The target was a bacterial glutaredoxin, a small redox protein, with the sequence: MDVNERIKAVLAEHPIVLFMKGTPEFPMCGFSSRAAQALNESHAQFHAVNVLADPEIRAALPHYANWPTFPQLFIQGELIGGCDIVEDLKASGELARMAADVAGASHA

The starting binder was an antibody Fv with the sequence: VH: QVQLVQSGAEVKKPGASVKVSCKAFGYTFTSYTIHWVRQAPGQGLEWVGWIRPLSGRTNYAQKFQGRVTMTRDTSISTAYMELSRLRSDDTAVYYCARSKSPYTAPRYMDYWGQGTMVTVSS VL: DIQMTQSPSSVSASVGDRVTIACRASQSVLKNLNWYQQRPGKAPQLLIYAADKLQSGVPSRFSGSGSGTDFTLTINSLQPEDFATYYCQQGISDPFTFGGGTKLEIK

Backbone model:
Amino acid sequence: MDVNERIKAVLAEHPIVLFMKGTPEFPMCGFSSRAAQALNESHAQFHAVNVLADPEIRAALPHYANWPTFPQLFIQGELIGGCDIVEDLKASGELARMAADVAGASHA
Amino acid sequence: QVQLVQSGAEVKKPGASVKVSCKAFGYTFTSYTIHWVRQAPGQGLEWVGWIRPLSGRTNYAQKFQGRVTMTRDTSISTAYMELSRLRSDDTAVYYCARSKSPYTAPRYMDYWGQGTMVTVSS
Amino acid sequence: DIQMTQSPSSVSASVGDRVTIACRASQSVLKNLNWYQQRPGKAPQLLIYAADKLQSGVPSRFSGSGSGTDFTLTINSLQPEDFATYYCQQGISDPFTFGGGTKLEIK
């Protein structure tokens, strides 16, 4: 399967996806750690993709999303932002609201 | 309709400070980053820095670090840029412009203020 | 810092001409390349974002292309209102940097 089709499939399967270095339990980069923590503290249910364990996705995602760095948070297939944006959304309460809206939509 | 309206022209002496305002209309102020870009007479565009109105976080070009301060007042949808210890080569038109996030693509400045001329002369 | 090099620095053209302006980045910016038009005495205005996407309200005679380091702005069938200075700008990393500009003058 083409790597871009694999990325589309992950984004279609999971309403909230965080592409990160490491895992939420064992992050390998401070930015990835902070983004995962913000999602957890917002009680968001999300799927994490460890790009260190998937070199094809790590290489392809920057072109797919037109964004060069990790982490990358996607909600309903759209790039929302990296660590700083995720933290801003968490601090305002907007991240929790966005996560709740997606959870309600996916229970149909 | 999206609009950014800036404060009026300023004439300053070397060593003084200037504070330029940028008031936003027609959109959710906290959802967009405000950039400051300057243009010296007859010259090109130079990025000064950005502020995120939601958090107040800033990032400045290295050449302005220590002399520029960007702030905002979300209750009146206004961003500010203060430049201190002015020199004659700070004479320029200072623009504010909005973009979504410095981390989300595409990163572009879709609406600009009208510009504020700051003249620094002895 | 990513340096942006525009060419030519100026161009003379007639109404109806096709004009191309080049922009080169010192390292890959993917498609994070934007084009602005600045008429004399006015603020810049966004024309093209993400290398090839037209901003709302921009005439279809403007187009952009490129990816990585090499980008082109094309104006087909030049109109009197197109005589202005054009800037490219990379949006991938701080500090955001602009090309030196291309002044388009009427012949």
């Amino acid at each position: 399967m083409d790597v871009n089709e694999r990325i589309k499939a992950v984004l279609a399967e999971h309403p909230i996806v965080l592409f990160m270095k490491g895992t939420p339990e064992f992050p390998m980069c401070g930015f990835s750690s902070r983004a995962a923590q913000a999602l957890n503290e917002s009680h968001a249910q999300f799927h994490a993709v460890n790009v260190l364990a998937d070199p094809e996705i790590r290489a392809a995602l920057p072109h797919y999303a037109n964004w060069p760095t990790f982490p990358q948070l996607f909600i309903q297939g759209e790039l929302i932002g990296g660590c700083d944006i995720v933290e801003d959304l968490k601090a305002s309460g907007e991240l929790a609201r966005m996560a709740a809206d997606v959870a309600g939509a996916s229970h149909a | 309709q999206v609009q950014l309206v800036q404060s009026g022209a300023e004439v300053k002496k070397p060593g003084a400070s200037v504070k330029v305002s940028c008031k936003a209309f027609g959109y959710t102020f906290t959802s967009y980053t405000i950039h400051w870009v300057r243009q010296a007479p007859g010259q090109g565009l130079e990025w000064v820095g950005w502020i995120r109105p939601l958090s107040g976080r800033t990032n400045y070009a290295q050449k302005f670090q220590g002399r520029v301060t960007m702030t905002r007042d979300t209750s009146i949808s206004t961003a500010y840029m203060e430049l201190s210890r002015l020199r004659s080569d700070d004479t320029a038109v200072y623009y504010c412009a909005r973009s979504k996030s410095p981390y989300t693509a595409p990163r572009y400045m879709d609406y600009w203020g009208q510009g504020t001329m700051v003249t620094v002369s002895s | 810092d990513i340096q942006m090099t525009q060419s030519p620095s100026s161009v003379s053209a007639s109404v109806g001409d096709r004009v191309t302006i080049a922009c080169r980045a010192s390292q890959s910016v993917l498609k994070n390349l934007n084009w602005y038009q600045q008429r004399p005495g006015k603020a810049p205005q966004l024309l093209i974002y993400a290398a090839d996407k037209l901003q709302s309200g921009v005439p279809s005679r403007f187009s952009g292309s490129g990816s990585g380091t090499d980008f082109t702005l094309t104006i087909n069938s030049l109109q009197p209102e197109d005589f202005a200075t054009y800037y490219c700008q990379q949006g991938i990393s701080d500090p955001f940097t602009f090309g030196g500009g291309t002044k388009l003058e009427i012949k």

Binder residues are marked HC for the heavy chain or LC for the light chain and numbered sequentially along each chain; residues with neither mark belong to the target. All structures and changes in binding were computed, and none was measured.

The site had an acidic side and a largely uncharged side. On the acidic side, a target helix presented Asp84, Glu87 and Asp88 to CDR-H2, where HC Arg52 and HC Arg57 formed salt bridges. On the other side, a target loop carrying Asn66, Trp67 and Pro68 faced the light chain. CDR-H3 lay between them, against Trp67 and Ile85.

The first trial combined HC Arg57 to Lys, HC Arg107 to Met, LC Leu30 to Tyr and LC Lys31 to Met. The predicted verdict was a much poorer binder than the starting design. Originally, HC Arg57 had paired with Asp84 and Glu87, HC Arg107 had rested on Trp67, LC Leu30 had touched His63 and Asn66, and LC Lys31 had made a backbone hydrogen bond to Asn66. The variant could not be placed reliably on the target. With both sides of the interface altered, no single mutation could be blamed, and the starting design was retained.

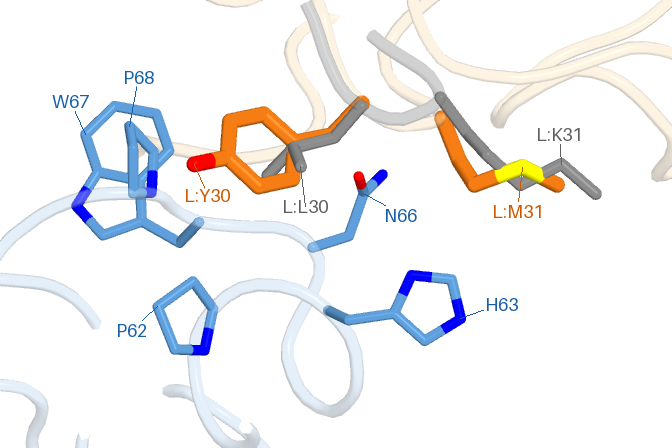
LC Leu30 to Tyr and LC Lys31 to Met, with old side chains in gray, new ones in orange, and target residues Pro62, His63, Asn66, Trp67 and Pro68 in blue. These views use one predicted model apiece and draw its polar contacts as dashes; some don't hold up in repeat predictions, and the text doesn't count them.

The second trial changed HC Pro106 to Tyr in CDR-H3. Modelled engagement of the target fell relative to the best design so far. The proline had made no steady contact, whereas the tyrosine hydrogen-bonded to Glu78. Elsewhere, however, LC Leu30 lost its packing against Asn66. The new bond may have been too little compensation for that loss or for the removal of a ring that restrained the loop, and the mutation was not kept.

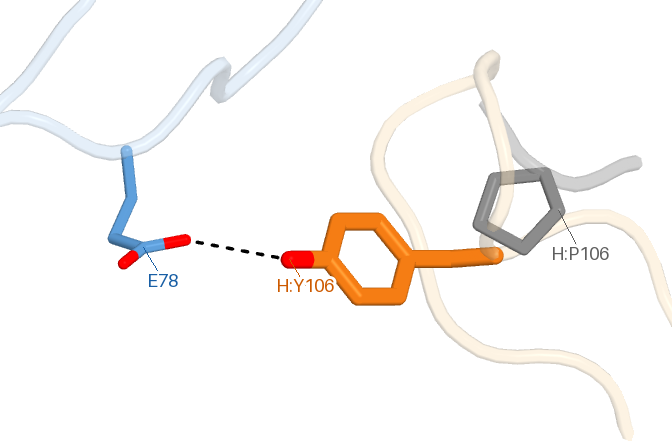
HC Pro106 to Tyr, shown with target Glu78.

In the third trial, HC Thr104 to Ser had essentially no effect on predicted binding. This CDR-H3 threonine had only grazed Trp67 and the strand from Leu79 to Gly81. With serine, the loop made main-chain hydrogen bonds to the strand, from HC Ser104 to Ile80 and from HC Tyr103 to Gly81, and HC Tyr103 also reached Leu89. The added contacts brought no evident advantage, so threonine stayed.

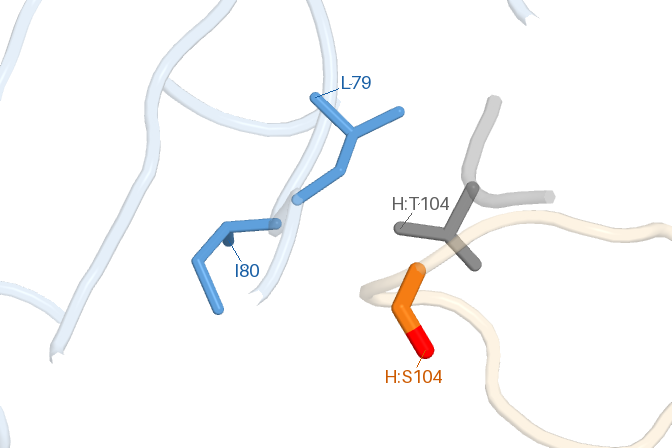
HC Thr104 to Ser beside target Leu79 and Ile80, with the old binder laid onto the new pose.

The fourth trial, LC Asn32 to Asp, sharply weakened predicted affinity. The asparagine, in CDR-L1, had hydrogen-bonded to both the backbone and the side chain of Asn66. Aspartate has nearly the same shape, but its side chain is negatively charged and normally cannot donate a hydrogen bond. No dependable complex emerged, which suggested that the neutral amide mattered here.

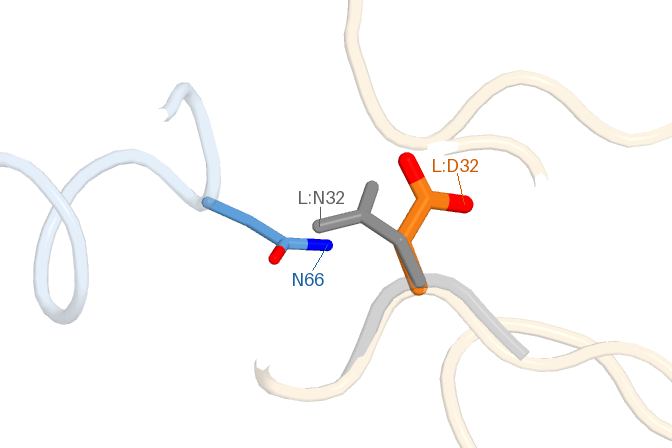
LC Asn32 to Asp, shown with target Asn66.

The fifth trial tested LC Lys31 to Thr, and the computed verdict was a severely impaired binder. The lysine had bonded to Asn66 through its backbone, which threonine could in principle also do, yet the variant had no well-defined position on the target. The contact alone did not explain this. One possibility was that threonine, which branches close to the main chain, disturbed the shape of CDR-L1.

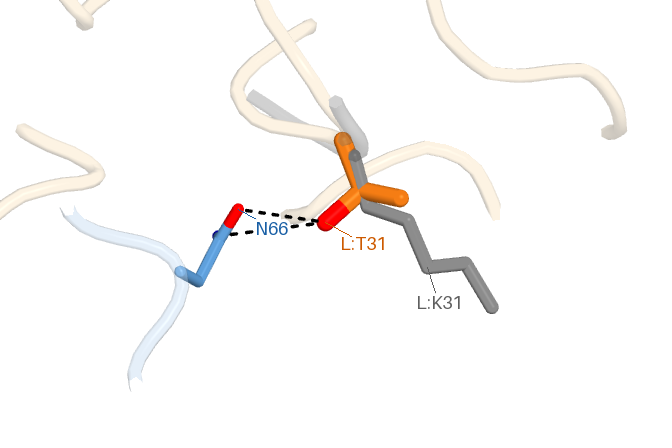
LC Lys31 to Thr, shown with target Asn66.

The sixth trial made LC Leu30 to Tyr on its own. Predicted engagement dropped far below that of the best design so far, still the starting design. Leucine had fitted against His63 and Asn66, and the larger aromatic ring may have lacked room, although there was no trustworthy pose to confirm it. This mutation could have been enough to explain the first trial, but that did not clear the other three.

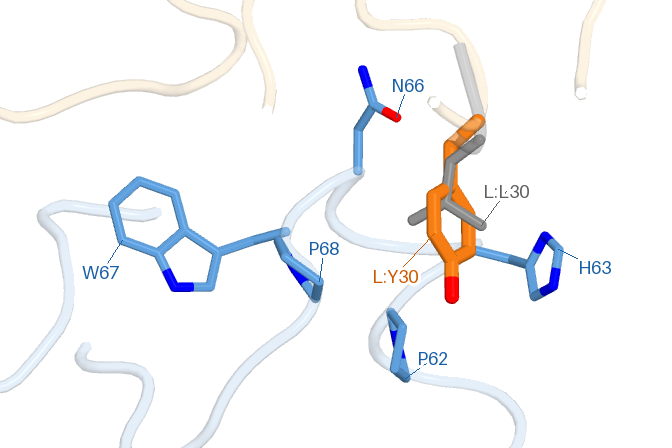
LC Leu30 to Tyr, shown with target Pro62, His63, Asn66, Trp67 and Pro68.

In the seventh trial, HC Arg57 to His weakened predicted binding. Arginine had formed salt bridges with Asp84 and Glu87, despite lying near the like charge of target Arg34. The shorter, mostly neutral histidine merely brushed Asp88. HC Tyr103 gained contacts with Leu89 and Glu94, while LC Leu30 lost His63. Pairing with the acidic helix appeared to be worth more than relief from the nearby repulsion, and arginine stayed.

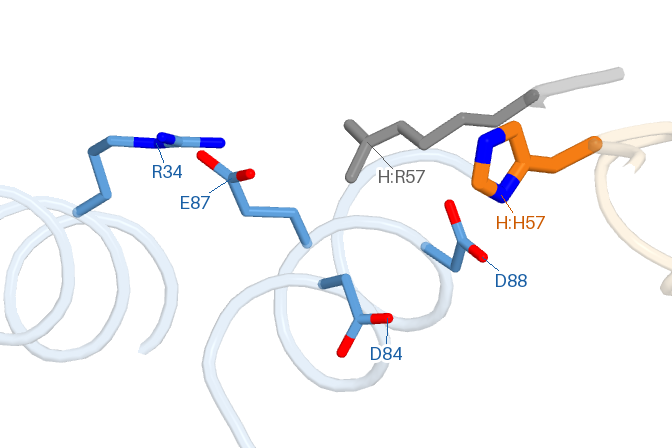
HC Arg57 to His, shown with target Arg34, Asp84, Glu87 and Asp88.

The eighth trial, HC Ser101 to Gly, left predicted affinity about as it was. This CDR-H3 serine had lain against Ile85, and glycine, having no side chain, kept no steady contact. That packing therefore seemed to contribute little. The mutation was not carried forward.

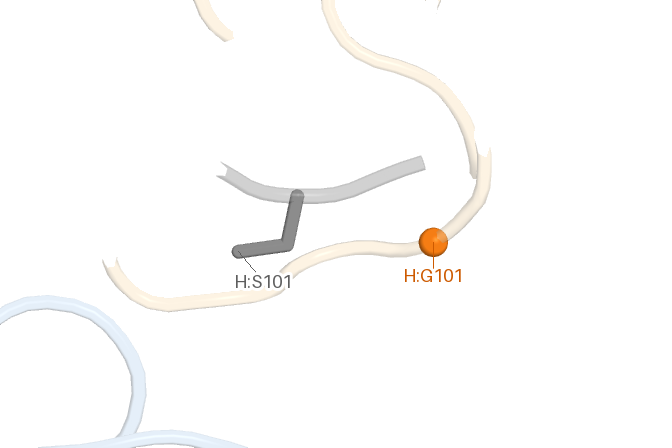
HC Ser101 to Gly, with the old binder laid onto the new pose.

The ninth trial combined HC Ser55 to Arg, HC Ser101 to Leu, HC Arg107 to Lys and LC Lys31 to Gln. The variant was predicted to be a far poorer binder. The original residues had spanned the site: HC Ser55 had hydrogen-bonded to Asp88, HC Ser101 had touched Ile85, HC Arg107 had touched Trp67, and LC Lys31 had bonded to Asn66. An extra arginine might suit the acidic helix in charge yet be too large for the place of a serine. Without a reliable structure, that idea could not be separated from the effects of the other mutations.

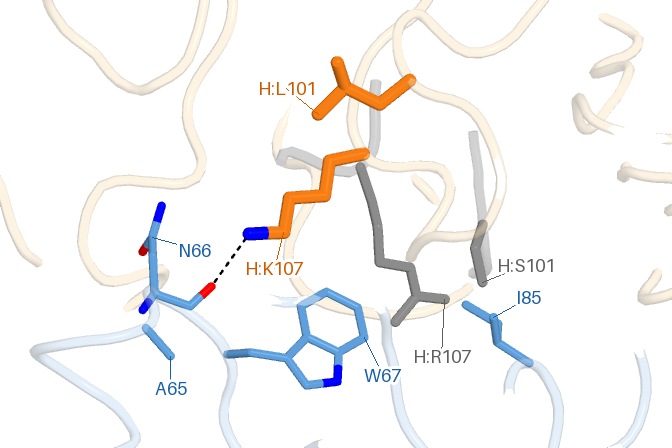
HC Arg107 to Lys and HC Ser101 to Leu, shown with target Ala65, Asn66, Trp67 and Ile85.

The tenth trial combined HC Leu54 to Ile, HC Ser101 to Arg, HC Ala105 to Pro and LC Phe96 to Leu. Modelled engagement improved, and this variant became the best design so far. In CDR-H2, HC Ile54 lay against Ser92 and Glu94, where leucine had met Asp88 and Ser92. In CDR-H3, HC Pro105 packed against Trp67, Leu79 and Ile85, where alanine had met Asn66 and Trp67. HC Arg101 gave up the serine's contact with Ile85, and neither residue at LC position 96 touched the target steadily. A rigid, nonpolar ring on a hydrophobic patch was a plausible source of the gain, but this trial could credit only the four mutations together.

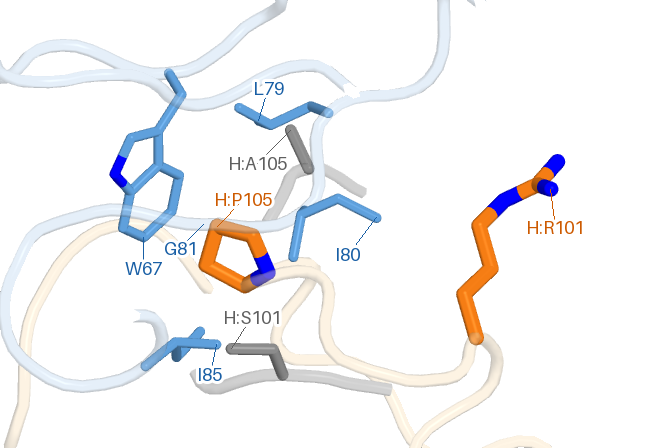
HC Ala105 to Pro and HC Ser101 to Arg beside target Trp67, Leu79, Ile80, Gly81 and Ile85, with the old binder laid onto the new pose.

In the eleventh trial, HC Asp110 to Ala improved predicted binding and was kept. Neither residue at this CDR-H3 position made a steady contact with the target, so the contacts offered no explanation. Removing a negative charge may have favored approach to an acidic site, or it may have altered how the base of the loop was held.

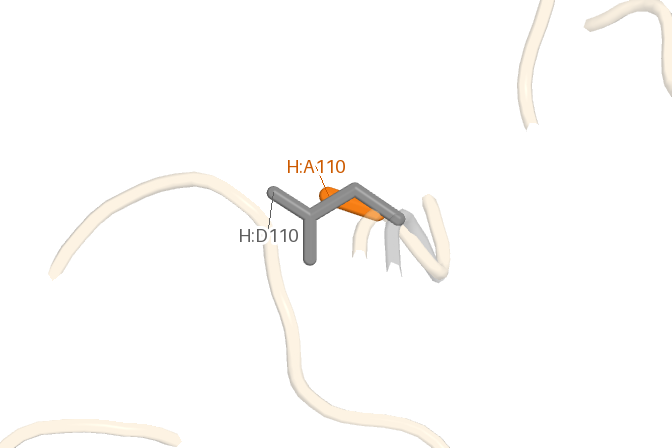
HC Asp110 to Ala in close-up.

The twelfth trial combined HC Ser55 to Lys, HC Arg57 to Glu, HC Pro105 to Leu and HC Arg107 to Met. Predicted affinity fell steeply. In the best design so far, HC Ser55 had hydrogen-bonded to Asp88, and HC Arg57 had formed its salt bridge with that same residue. HC Pro105 had covered Trp67, Gly81 and Ile85, with HC Arg107 also against Trp67. Placing glutamate beside the acidic helix was a likely liability, but the variant gave no convincing pose, and the mutations were discarded as a group.

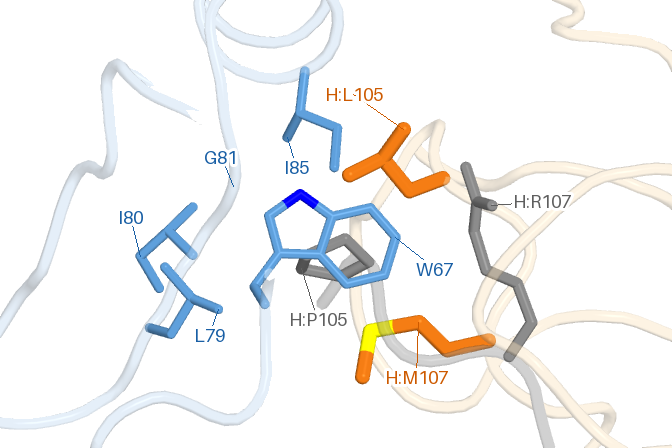
HC Pro105 to Leu and HC Arg107 to Met, shown with target Trp67, Leu79, Ile80, Gly81 and Ile85.

The thirteenth trial made HC Pro106 to Tyr in the best design so far. The predicted verdict was an improved binder, and the mutation was kept. Where proline had made no steady contact, tyrosine hydrogen-bonded to the backbone of Ala65 and packed against Asn66, Trp67 and Leu79, a setting suited to an aromatic ring with a polar tip. In the second trial, the same mutation had reached Glu78 instead and had been unfavorable. The mutations adopted since then, perhaps including the adjacent HC Pro105, had apparently changed where the tyrosine could lie.

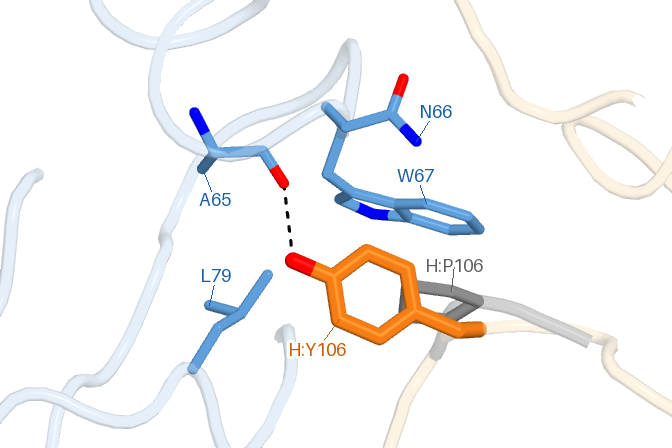
HC Pro106 to Tyr, shown with target Ala65, Asn66, Trp67 and Leu79.

The fourteenth trial combined HC Arg57 to Lys, HC Tyr106 to Trp, LC Leu30 to Phe and LC Gly91 to Asp. Computed engagement was greatly reduced relative to the best design so far. HC Arg57 had lain against Asp84 and paired with Asp88, HC Tyr106 had bonded to Ala65, LC Leu30 had nestled among Pro62, Asn66, Trp67 and Pro68, and LC Gly91 had just reached Trp67. Three of the mutations thus added bulk around Trp67, and one of them added charge too. Crowding was a reasonable inference, though the binding geometry was too uncertain to identify a cause.

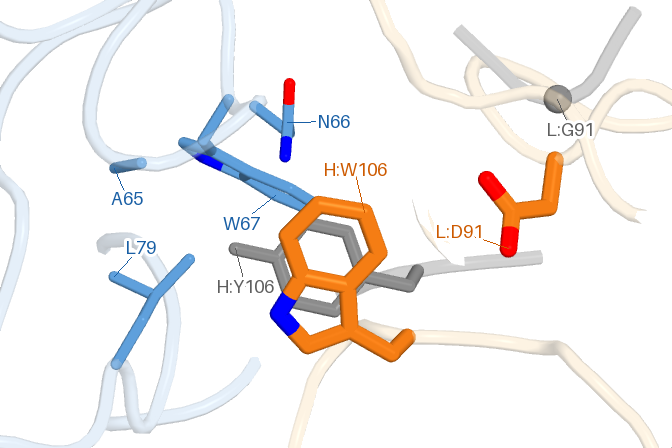
HC Tyr106 to Trp and LC Gly91 to Asp, shown with target Ala65, Asn66, Trp67 and Leu79.

In the fifteenth trial, LC Asn32 to Tyr greatly weakened predicted binding. The asparagine had still been bonded to the backbone and side chain of Asn66, and with tyrosine no credible arrangement of the complex was found. Both a charged residue of similar size and a large neutral one had now fared badly here, probably because neither could reproduce the hydrogen bonds of the compact amide.

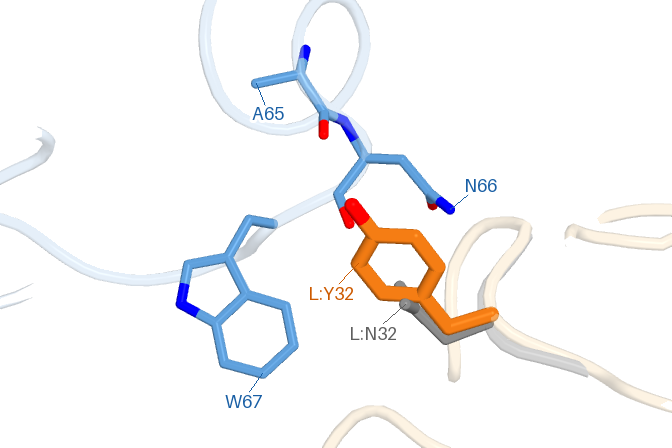
LC Asn32 to Tyr beside target Ala65, Asn66 and Trp67, with the variant laid onto the earlier design's pose.

The sixteenth trial, HC Pro105 to Ala, lowered predicted affinity. Proline had packed against Trp67, Leu79, Gly81 and Ile85. Alanine kept only Trp67 of these, although it gained a main-chain hydrogen bond with Ile80, and HC Ile54 lost contact with Glu94. This reversion isolated one mutation from the tenth trial and showed that the proline contributed, at least with HC Tyr106 present. Its broader packing and backbone restraint probably outweighed the hydrogen bond, and it was retained.

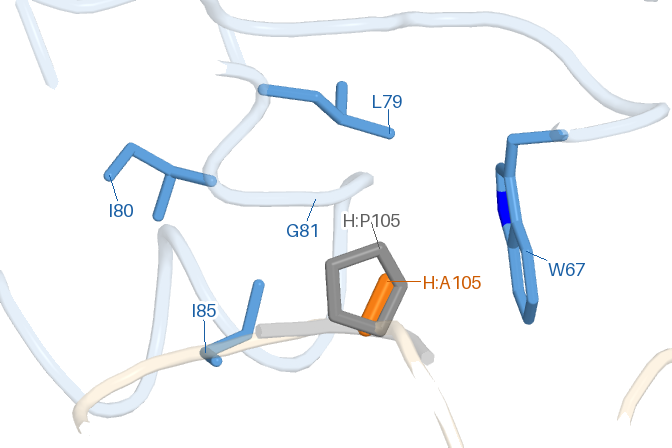
HC Pro105 to Ala, shown with target Trp67, Leu79, Ile80, Gly81 and Ile85.

The best design overall came from the thirteenth trial. It carried HC Leu54 to Ile, HC Ser101 to Arg, HC Ala105 to Pro, HC Pro106 to Tyr, HC Asp110 to Ala and LC Phe96 to Leu. It was predicted to bind far better than the starting design, with a confidently modelled interface.

Its sequence was: VH: QVQLVQSGAEVKKPGASVKVSCKAFGYTFTSYTIHWVRQAPGQGLEWVGWIRPISGRTNYAQKFQGRVTMTRDTSISTAYMELSRLRSDDTAVYYCARSKRPYTPYRYMAYWGQGTMVTVSS VL: DIQMTQSPSSVSASVGDRVTIACRASQSVLKNLNWYQQRPGKAPQLLIYAADKLQSGVPSRFSGSGSGTDFTLTINSLQPEDFATYYCQQGISDPLTFGGGTKLEIK

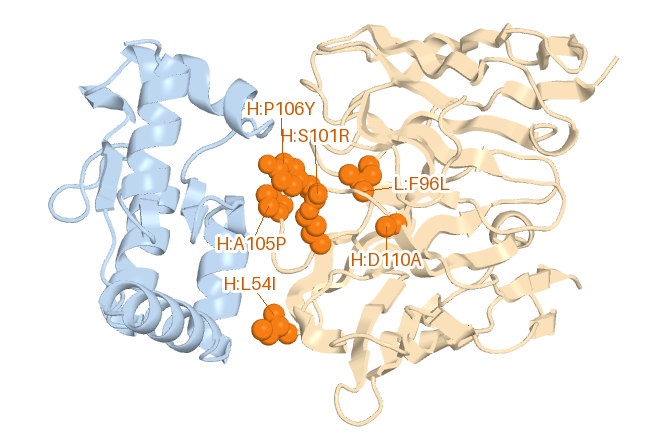
The whole final complex, with the target in pale blue, the binder in pale orange, and side chains that differ from the start as orange spheres.

The predictions favored a binder that met the acidic helix with positive charge and hydrogen bonds. HC Arg52 and HC Arg57 supplied the charge around Asp84 and Asp88, supported by the small, polar HC Ser55, while HC Ile54 and HC Tyr103 extended the contact to Leu89, Ser92 and Glu94. On the hydrophobic patch of Trp67, Leu79 and Ile85, the predictions favored proline at HC position 105 and, once the other mutations were in place, tyrosine at HC position 106. Away from the contacts, alanine was preferred to aspartate at HC position 110.

Around Asn66, the predictions favored leaving CDR-L1 intact, with the aliphatic LC Leu30, the backbone bond from LC Lys31 and the amide of LC Asn32. The changes to avoid were aromatic bulk at LC positions 30 and 32, threonine at LC position 31, negative charge at LC position 32, and loss of the long, positive side chain at HC position 57. New hydrogen bonds to the target's strand were not enough to improve predicted binding, which was best when close packing on the central patch was joined to the polar contacts on either side.